# Mutating a minibinder against a Nocardia STAS domain

The surface this binder covered was a mostly helical patch on a STAS domain-containing protein from an unclassified Nocardia. Methionine, isoleucine, valine, leucine and alanine side chains made it largely hydrophobic, with serines, a glutamine and an aspartate providing polar groups.

Target sequence: MQQRSHGANVVLAVEGEVDMSSAPVLNSALEQALRAHPPVLVVDMSKVEFFGSAGMSVLIAASDAQPNTLRVVPSYAVRRPIEVAALDQLLALFDTVEAALAAGGTPPIG

Starting binder, 65 residues: SPKEKRKKKAIKELKKLKKKAEKSPDPKSDEFKEAFKDILLSNKDELKDPKVKKLIIEVIKLIFP

Modelled complex:
Amino acid sequence: MQQRSHGANVVLAVEGEVDMSSAPVLNSALEQALRAHPPVLVVDMSKVEFFGSAGMSVLIAASDAQPNTLRVVPSYAVRRPIEVAALDQLLALFDTVEAALAAGGTPPIG
Amino acid sequence: SPKEKRKKKAIKELKKLKKKAEKSPDPKSDEFKEAFKDILLSNKDELKDPKVKKLIIEVIKLIFP
């Protein structure tokens, strides 16, 4: 996983498989990126080849920790299980990192 | 209150599905995924509640690979 800054924002690039063995690594990277309280954290999962329940659980927990911060750029392997589970109701999905960075703020939760 | 009643409904439905999945020989079937989706869509306004999210995570771990 590769983290880079984009102004005050953070982009976390993720590749390969997000499964039970690798999801803790993703969780730790998200926690580290969120520690700086960036206005936007983009998780670029456009090159992720497998994404299951462990990965979904990590993303939901991260979105709960800092509301209105997390934006996800999914591959098909990531998008499909999220949409099948209707978790797009909880997670902000974008087609590209550029779109995720350019989007305006979201309404406050609650 | 109506809000508290809607939250309790979402929790009850998720707990019921969780228990059914725990007893199923095939909890990763399309039937469970469809039932889960229906619960989330019918309870959209309650999904950000921390207790509801915790149950969502618990069910996801049972029914998705």

All structures and outcomes here came from computational predictions, and none was measured.

In the starting model, binder helix 2 laid Phe36, Leu40, Leu41, Lys44 and Leu47 along target Ala85, Ala86, Gln89 and Leu90. Helix 3 contributed Lys53, Ile57 and Ile60, followed by Phe64 and Pro65 in the tail. Both chains had an Ile60, so keep in mind that mutations always refer to the binder.

## Ile56Trp/Phe64Ile

Against the starting design, which served as the current lead, Ile56Trp/Phe64Ile was predicted to bind worse. Binder Phe64 had rested against target Ser53, Met56, Val84 and Ala85, while Ile56 in helix 3 only grazed the target. The mutant could not be placed reliably, so lost aromatic surface and crowding by tryptophan were both possible causes.

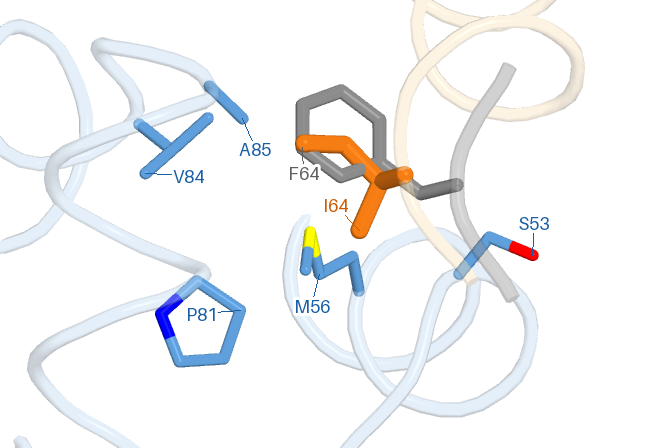
Phe64Ile, with the old side chain gray, the new one orange, and target Ser53, Met56, Pro81, Val84 and Ala85 blue. Throughout, dashed lines are the polar contacts of just the one model drawn; the text counts only contacts that most of the models share.

## Phe36Val/Ile60Thr

When evaluated, Phe36Val/Ile60Thr had far weaker predicted binding than the current lead. Binder Phe36 had covered target Ala85, and binder Ile60 had met target Ser53, Met56 and Leu87. No dependable complex emerged, but shrinking both side chains and adding a hydroxyl probably weakened hydrophobic packing.

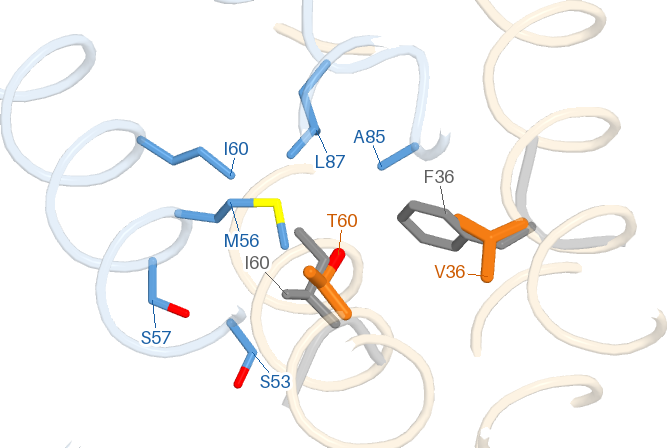
Ile60Thr and Phe36Val laid onto the earlier pose, with target Ser53, Met56, Ala85 and Leu87.

## Lys37Arg/Leu40Arg/Ile60Leu

The Lys37Arg/Leu40Arg/Ile60Leu mutant showed greatly reduced computed binding. Binder Leu40 had sat against target Ala86, whose methyl group offers nothing to a charged arginine. The other two mutations were chemically milder, but with the pose uncertain, none could be singled out.

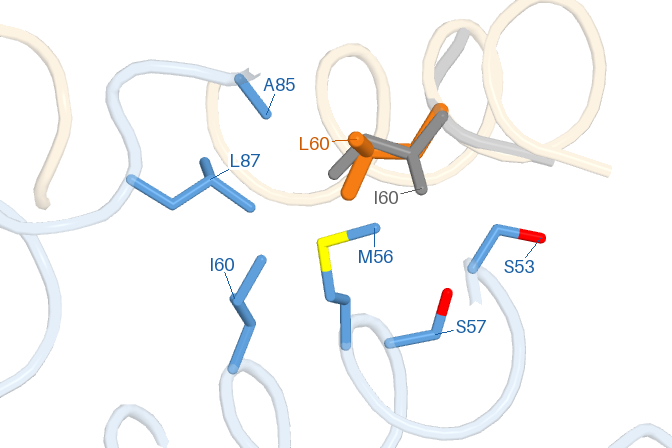
Ile60Leu beside target Ser53, Met56 and Leu87.

## Phe36Tyr/Ile60Lys

Swapping in Phe36Tyr/Ile60Lys gave a much weaker predicted binder. Its placement was unresolved. In the original arrangement, lysine would have brought a charge against target Met56 and Leu87, and tyrosine a hydroxyl near target Ala85, both potentially costly to bury.

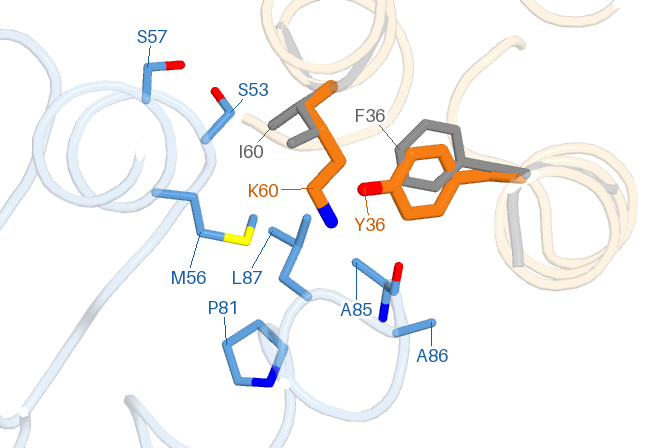
Ile60Lys and Phe36Tyr superimposed on the earlier pose, with target Met56, Ala85 and Leu87.

## Lys33Glu/Lys53Thr/Phe64Arg

After Lys33Glu/Lys53Thr/Phe64Arg, the binder was expected to hold on far more loosely than the current lead. Binder Lys33 in helix 2 had only brushed target Val84, but Lys53 had formed a salt bridge with target Asp64. Removing that pair while replacing the tail's phenyl ring with a charge may have undermined two sites at once, though no trustworthy pose confirmed it.

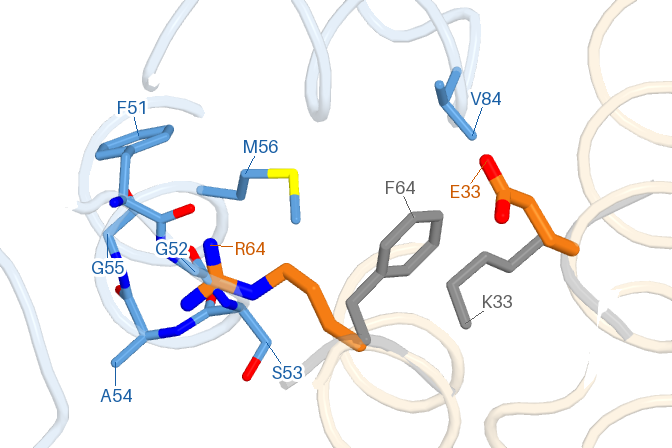
Phe64Arg and Lys33Glu laid onto the earlier pose, with target Ser53, Met56 and Val84.

## Lys33Ser/Leu47Glu

In simulations of the complex, Lys33Ser/Leu47Glu bound far less favorably than the current lead. Binder Leu47 had leaned on target Gln89 and Leu90, and a carboxylate would be a poor partner for that leucine. The geometry remained uncertain, and losing the light touch of binder Lys33 could also have mattered.

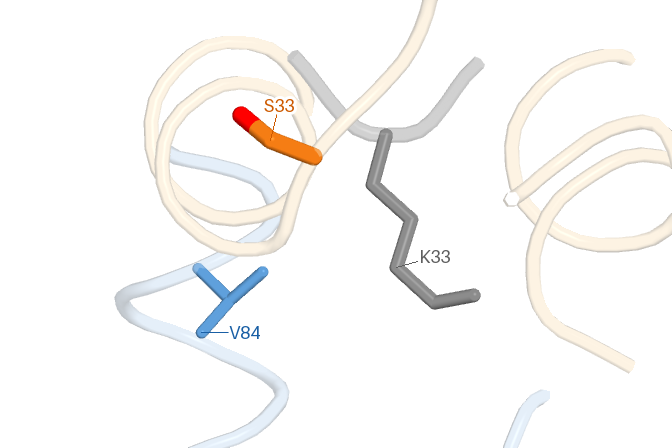
Lys33Ser overlaid on the earlier pose near target Val84.

## Lys61Ser/Phe64Val

Compared with the current lead, Lys61Ser/Phe64Val came out worse in the predictions. Binder Lys61 in helix 3 had only skimmed target Ser53 and Ser57. Valine probably could not span target Met56, Val84 and Ala85 as phenylalanine had, although the new contacts could not be established.

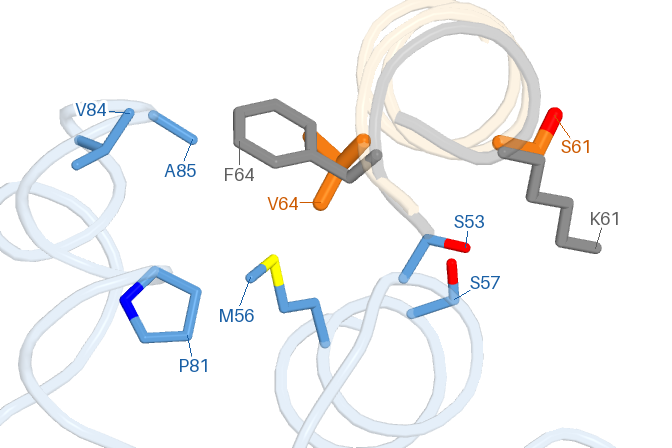
Phe64Val and Lys61Ser with target Ser53, Met56, Ser57 and Val84.

## Ile57Leu/Ile60Tyr/Phe64Ile

On evaluation, Ile57Leu/Ile60Tyr/Phe64Ile was predicted to bind much more weakly than the current lead. Binder Ile57 had touched target Ile60, so three neighboring packing positions changed together. No clear pose resulted. A bulky tyrosine beside a smaller tail residue may have spoiled the shape match.

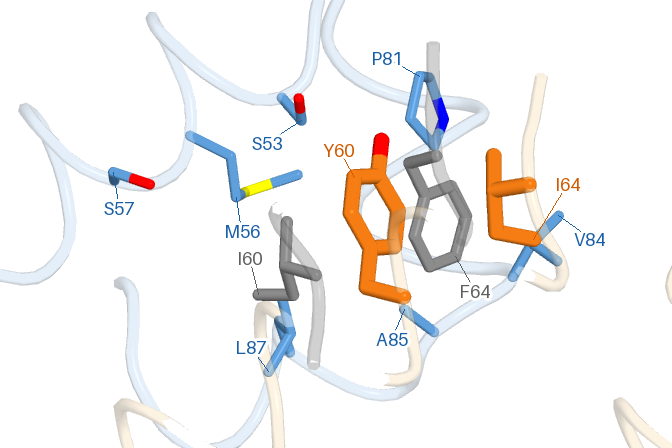
Ile60Tyr and Phe64Ile with target Met56, Val84, Ala85 and Leu87.

## Leu41Met/Lys44Ile/Lys53Phe

The Leu41Met/Lys44Ile/Lys53Phe mutant showed sharply reduced modelled binding. Binder Leu41 had contacted target Ala86 and Gln89, and Lys44 had also met that glutamine. Phenylalanine could not keep the salt bridge to target Asp64. Extra hydrophobicity evidently did not suffice, but without a reliable structure the cause stayed open.

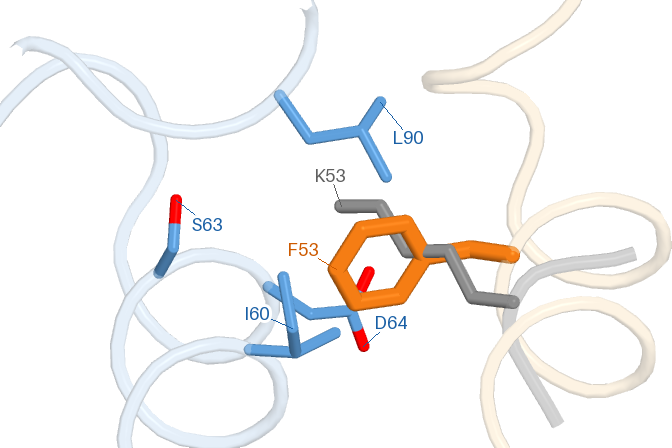
Lys53Phe near target Ile60, Ser63, Asp64 and Leu90.

## Lys44Val/Lys48Ala/Phe64Tyr

With Lys44Val/Lys48Ala/Phe64Tyr swapped in, predicted binding ended up far weaker. Binder Lys44 and loop residue Lys48 had reached target Gln89 and Ile109, respectively. Shorter side chains may have fallen short, and tyrosine's hydroxyl may have suited the tail's site poorly. The model was too uncertain to say.

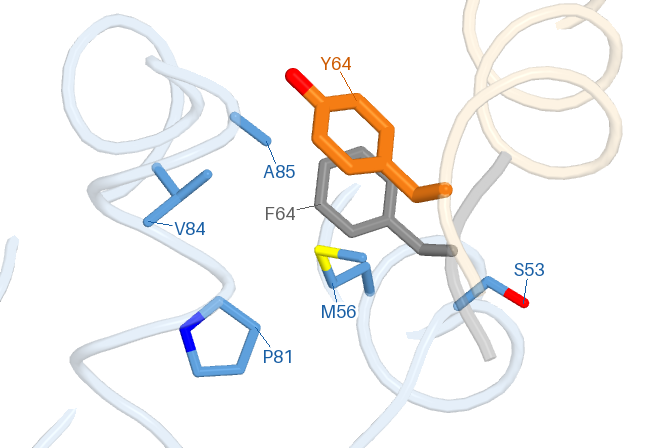
Phe64Tyr with target Ser53, Met56, Val84 and Ala85.

## Lys33Leu/Leu40Glu/Ile57Leu

After Lys33Leu/Leu40Glu/Ile57Leu, the computed grip was looser than the current lead's. Glutamate replaced a hydrophobic partner of target Ala86, a plausible penalty, though the unsettled pose left the two new leucines unexplained. The starting design remained the current lead.

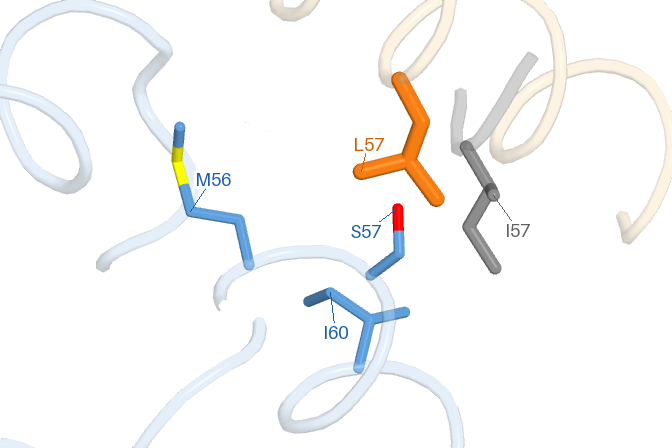
Ile57Leu beside target Met56, Ser57 and Ile60.

## Leu40Val/Ile60Leu

In simulations, Leu40Val/Ile60Leu bound far more favorably and became the current lead. Binder Val40 kept the contact with target Ala86. Binder Leu60 retained target Met56 and Leu87 but no longer pressed against Ser53, while binder Pro65 gained target Phe50.

Both mutations changed shape while preserving hydrophobicity, suggesting a better fit, although these small contact changes hardly explained so large a gain. Ile60Leu had also appeared in the much weaker mutant with two arginines, so its companions mattered. Both mutations were carried forward.

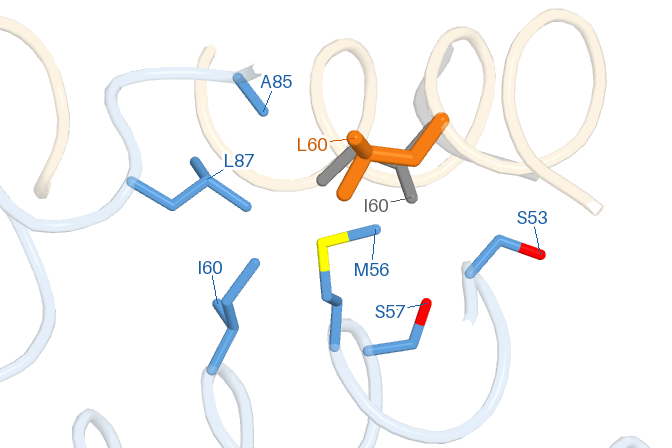
Ile60Leu among target Ser53, Met56, Ile60 and Leu87.

## Lys48Tyr/Lys53Arg/Leu60Met

Set against the current lead, Lys48Tyr/Lys53Arg/Leu60Met was predicted to be far worse. Binder Tyr48 settled against target Leu90, and Arg53 kept the salt bridge while adding target Ile60. Binder Met60 reached target Ser53, Met56, Ser57 and Ile60 but left Leu87. Binder Ile57, Phe64 and Pro65 all lost some packing, so the new contacts may have come at their neighbors' expense.

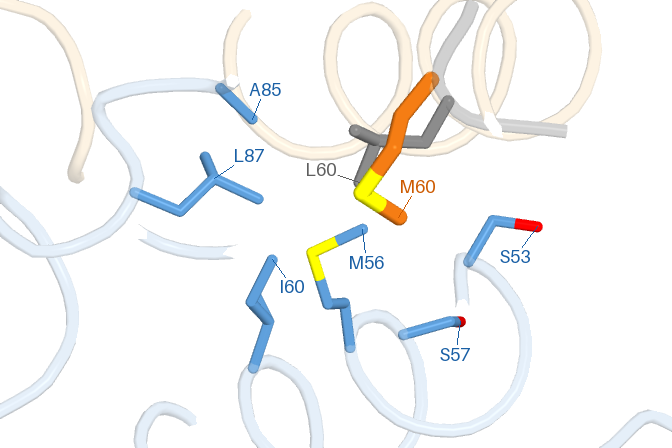
Leu60Met with target Ser53, Met56, Ser57, Ile60 and Leu87.

## Val40Arg/Lys53Arg

Evaluation of Val40Arg/Lys53Arg predicted much weaker binding than the current lead. No convincing pose was found. Charge facing target Ala86 was again a suspect, but binder Arg53 had also featured in the preceding loss.

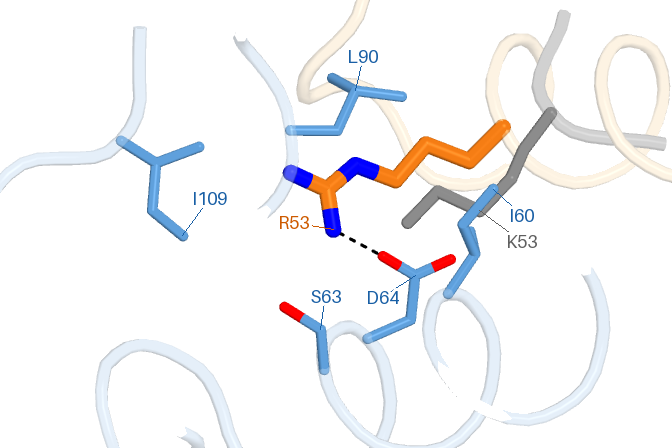
Lys53Arg near target Ile60, Asp64 and Leu90.

## Lys37Glu/Lys53Gln

The Lys37Glu/Lys53Gln mutant showed a large drop in predicted binding. Binder Gln53 touched target Ile60 and Asp64 without a salt bridge, and binder Ile57 lost its contact with target Ile60. In helix 2, Glu37 grazed target Glu83 as the lysine had, possibly introducing charge repulsion.

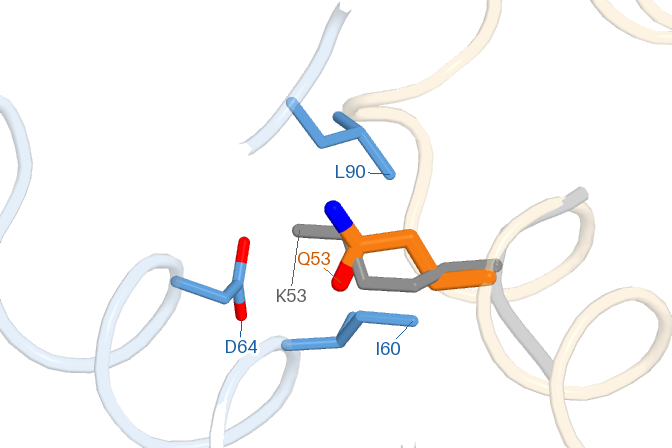
Lys53Gln with target Ile60, Asp64 and Leu90.

## Asp26Asn/Lys37Ala/Lys53Leu

Swapping in Asp26Asn/Lys37Ala/Lys53Leu produced a stronger predicted binder, which became the current lead. Binder Leu53 gave up the salt bridge and lay against target Ile60 and Asp64. Binder Ala37 remained marginal and no longer brushed target Glu83, while Asn26 made no persistent contact.

Elsewhere, binder Val40 gained target Gln89 and Leu60 gained target Ser53, while Ile57 lost target Ser57 and Pro65 lost target Phe50. Leucine's nonpolar packing may have compensated for the ion pair, but no mutation was tested alone. All three were kept.

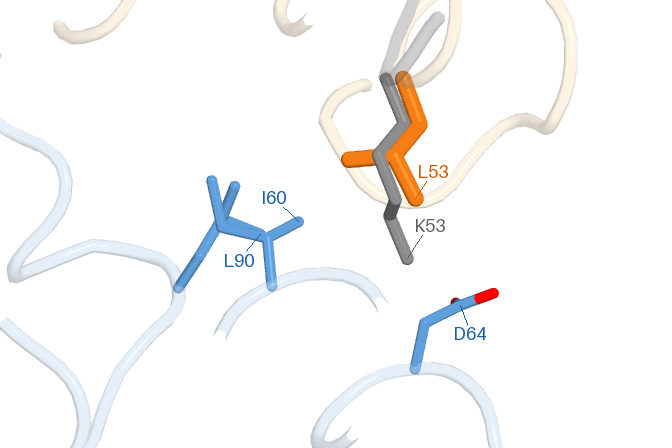
Lys53Leu with target Ile60, Asp64 and Leu90.

## Lys9Ala/Leu14Phe/Lys54Arg

After Lys9Ala/Leu14Phe/Lys54Arg, the binder was expected to hold on about as tightly as the current lead. Positions 9 and 14 in helix 1 and position 54 in helix 3 had no lasting target contact before or after. Gains and losses elsewhere apparently balanced, and the mutations were not retained.

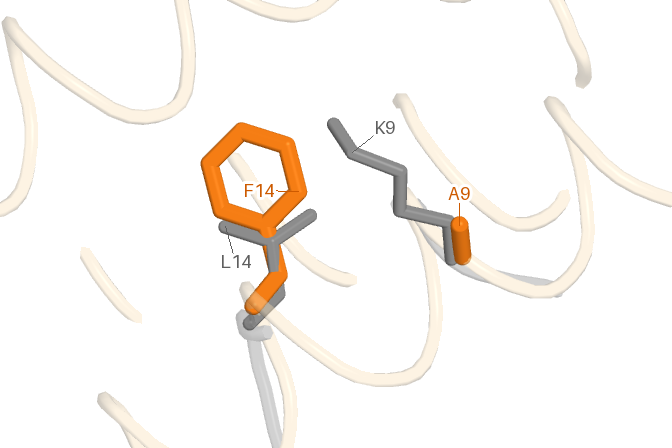
Lys9Ala and Leu14Phe, with no target residue close enough to draw.

## Val40Arg/Leu53Lys

In the simulated complex, Val40Arg/Leu53Lys bound far less favorably than the current lead. Binder Lys53 recovered its salt bridge with target Asp64 and touched Leu90, but Arg40 lost valine's contacts with target Ala86 and Gln89. The binder shifted, separating its Lys33, Leu41 and Leu60 from target Val84, Gln89 and Leu87, respectively. The ion pair apparently could not offset that lost packing.

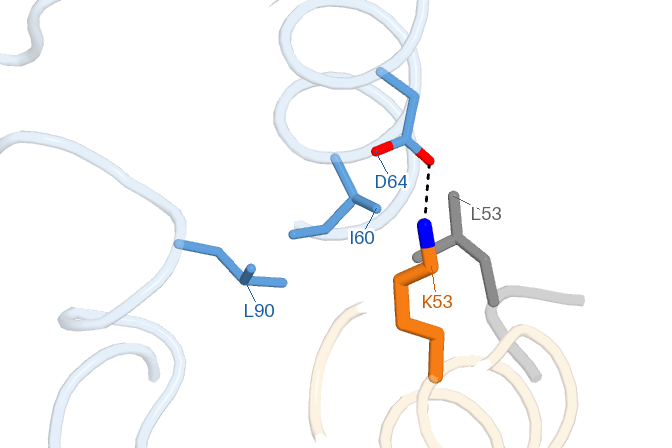
Leu53Lys with target Ile60, Asp64 and Leu90.

## What the predictions favor on this target

The best design was Asp26Asn/Lys37Ala/Leu40Val/Lys53Leu/Ile60Leu, with far better predicted binding than the start.

Final sequence: SPKEKRKKKAIKELKKLKKKAEKSPNPKSDEFKEAFADIVLSNKDELKDPKVLKLIIEVLKLIFP

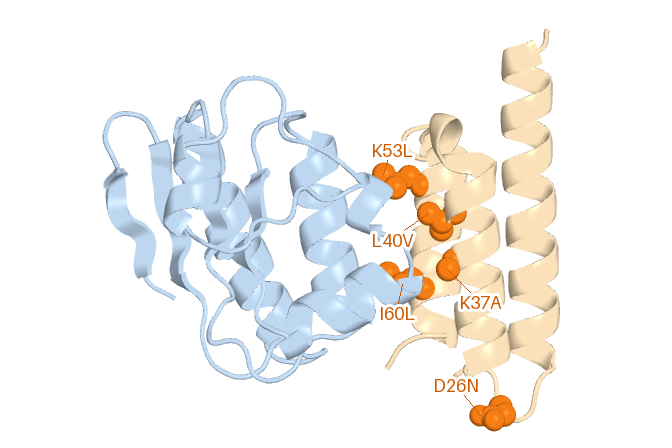
The final complex, with the target pale blue, the binder pale orange, and side chains that differ from the start as orange spheres.

The predictions favored a closely fitted hydrophobic face, although the grouped mutations made each positional preference an inference. On binder helix 2, that meant Phe36 over target Ala85, compact Val40 and Leu41 against target Ala86 and Gln89, and Leu47 against target Leu90. On helix 3, it meant Leu60 against target Ser53, Met56 and Leu87, and Leu53 against target Ile60 and Asp64, where a salt bridge was dispensable. In the tail, Phe64 covered target Met56, Val84 and Ala85, and the backbone of binder Phe64 and Pro65 hydrogen-bonded to target Ser53.

Every mutant with a charge at binder position 40 or 47, a polar, aromatic or methionine residue at 60, or a replacement for Phe36 or Phe64 fared worse. The predictions therefore favored avoiding those changes, keeping both phenylalanines, and pairing valine at 40 with leucine at 60.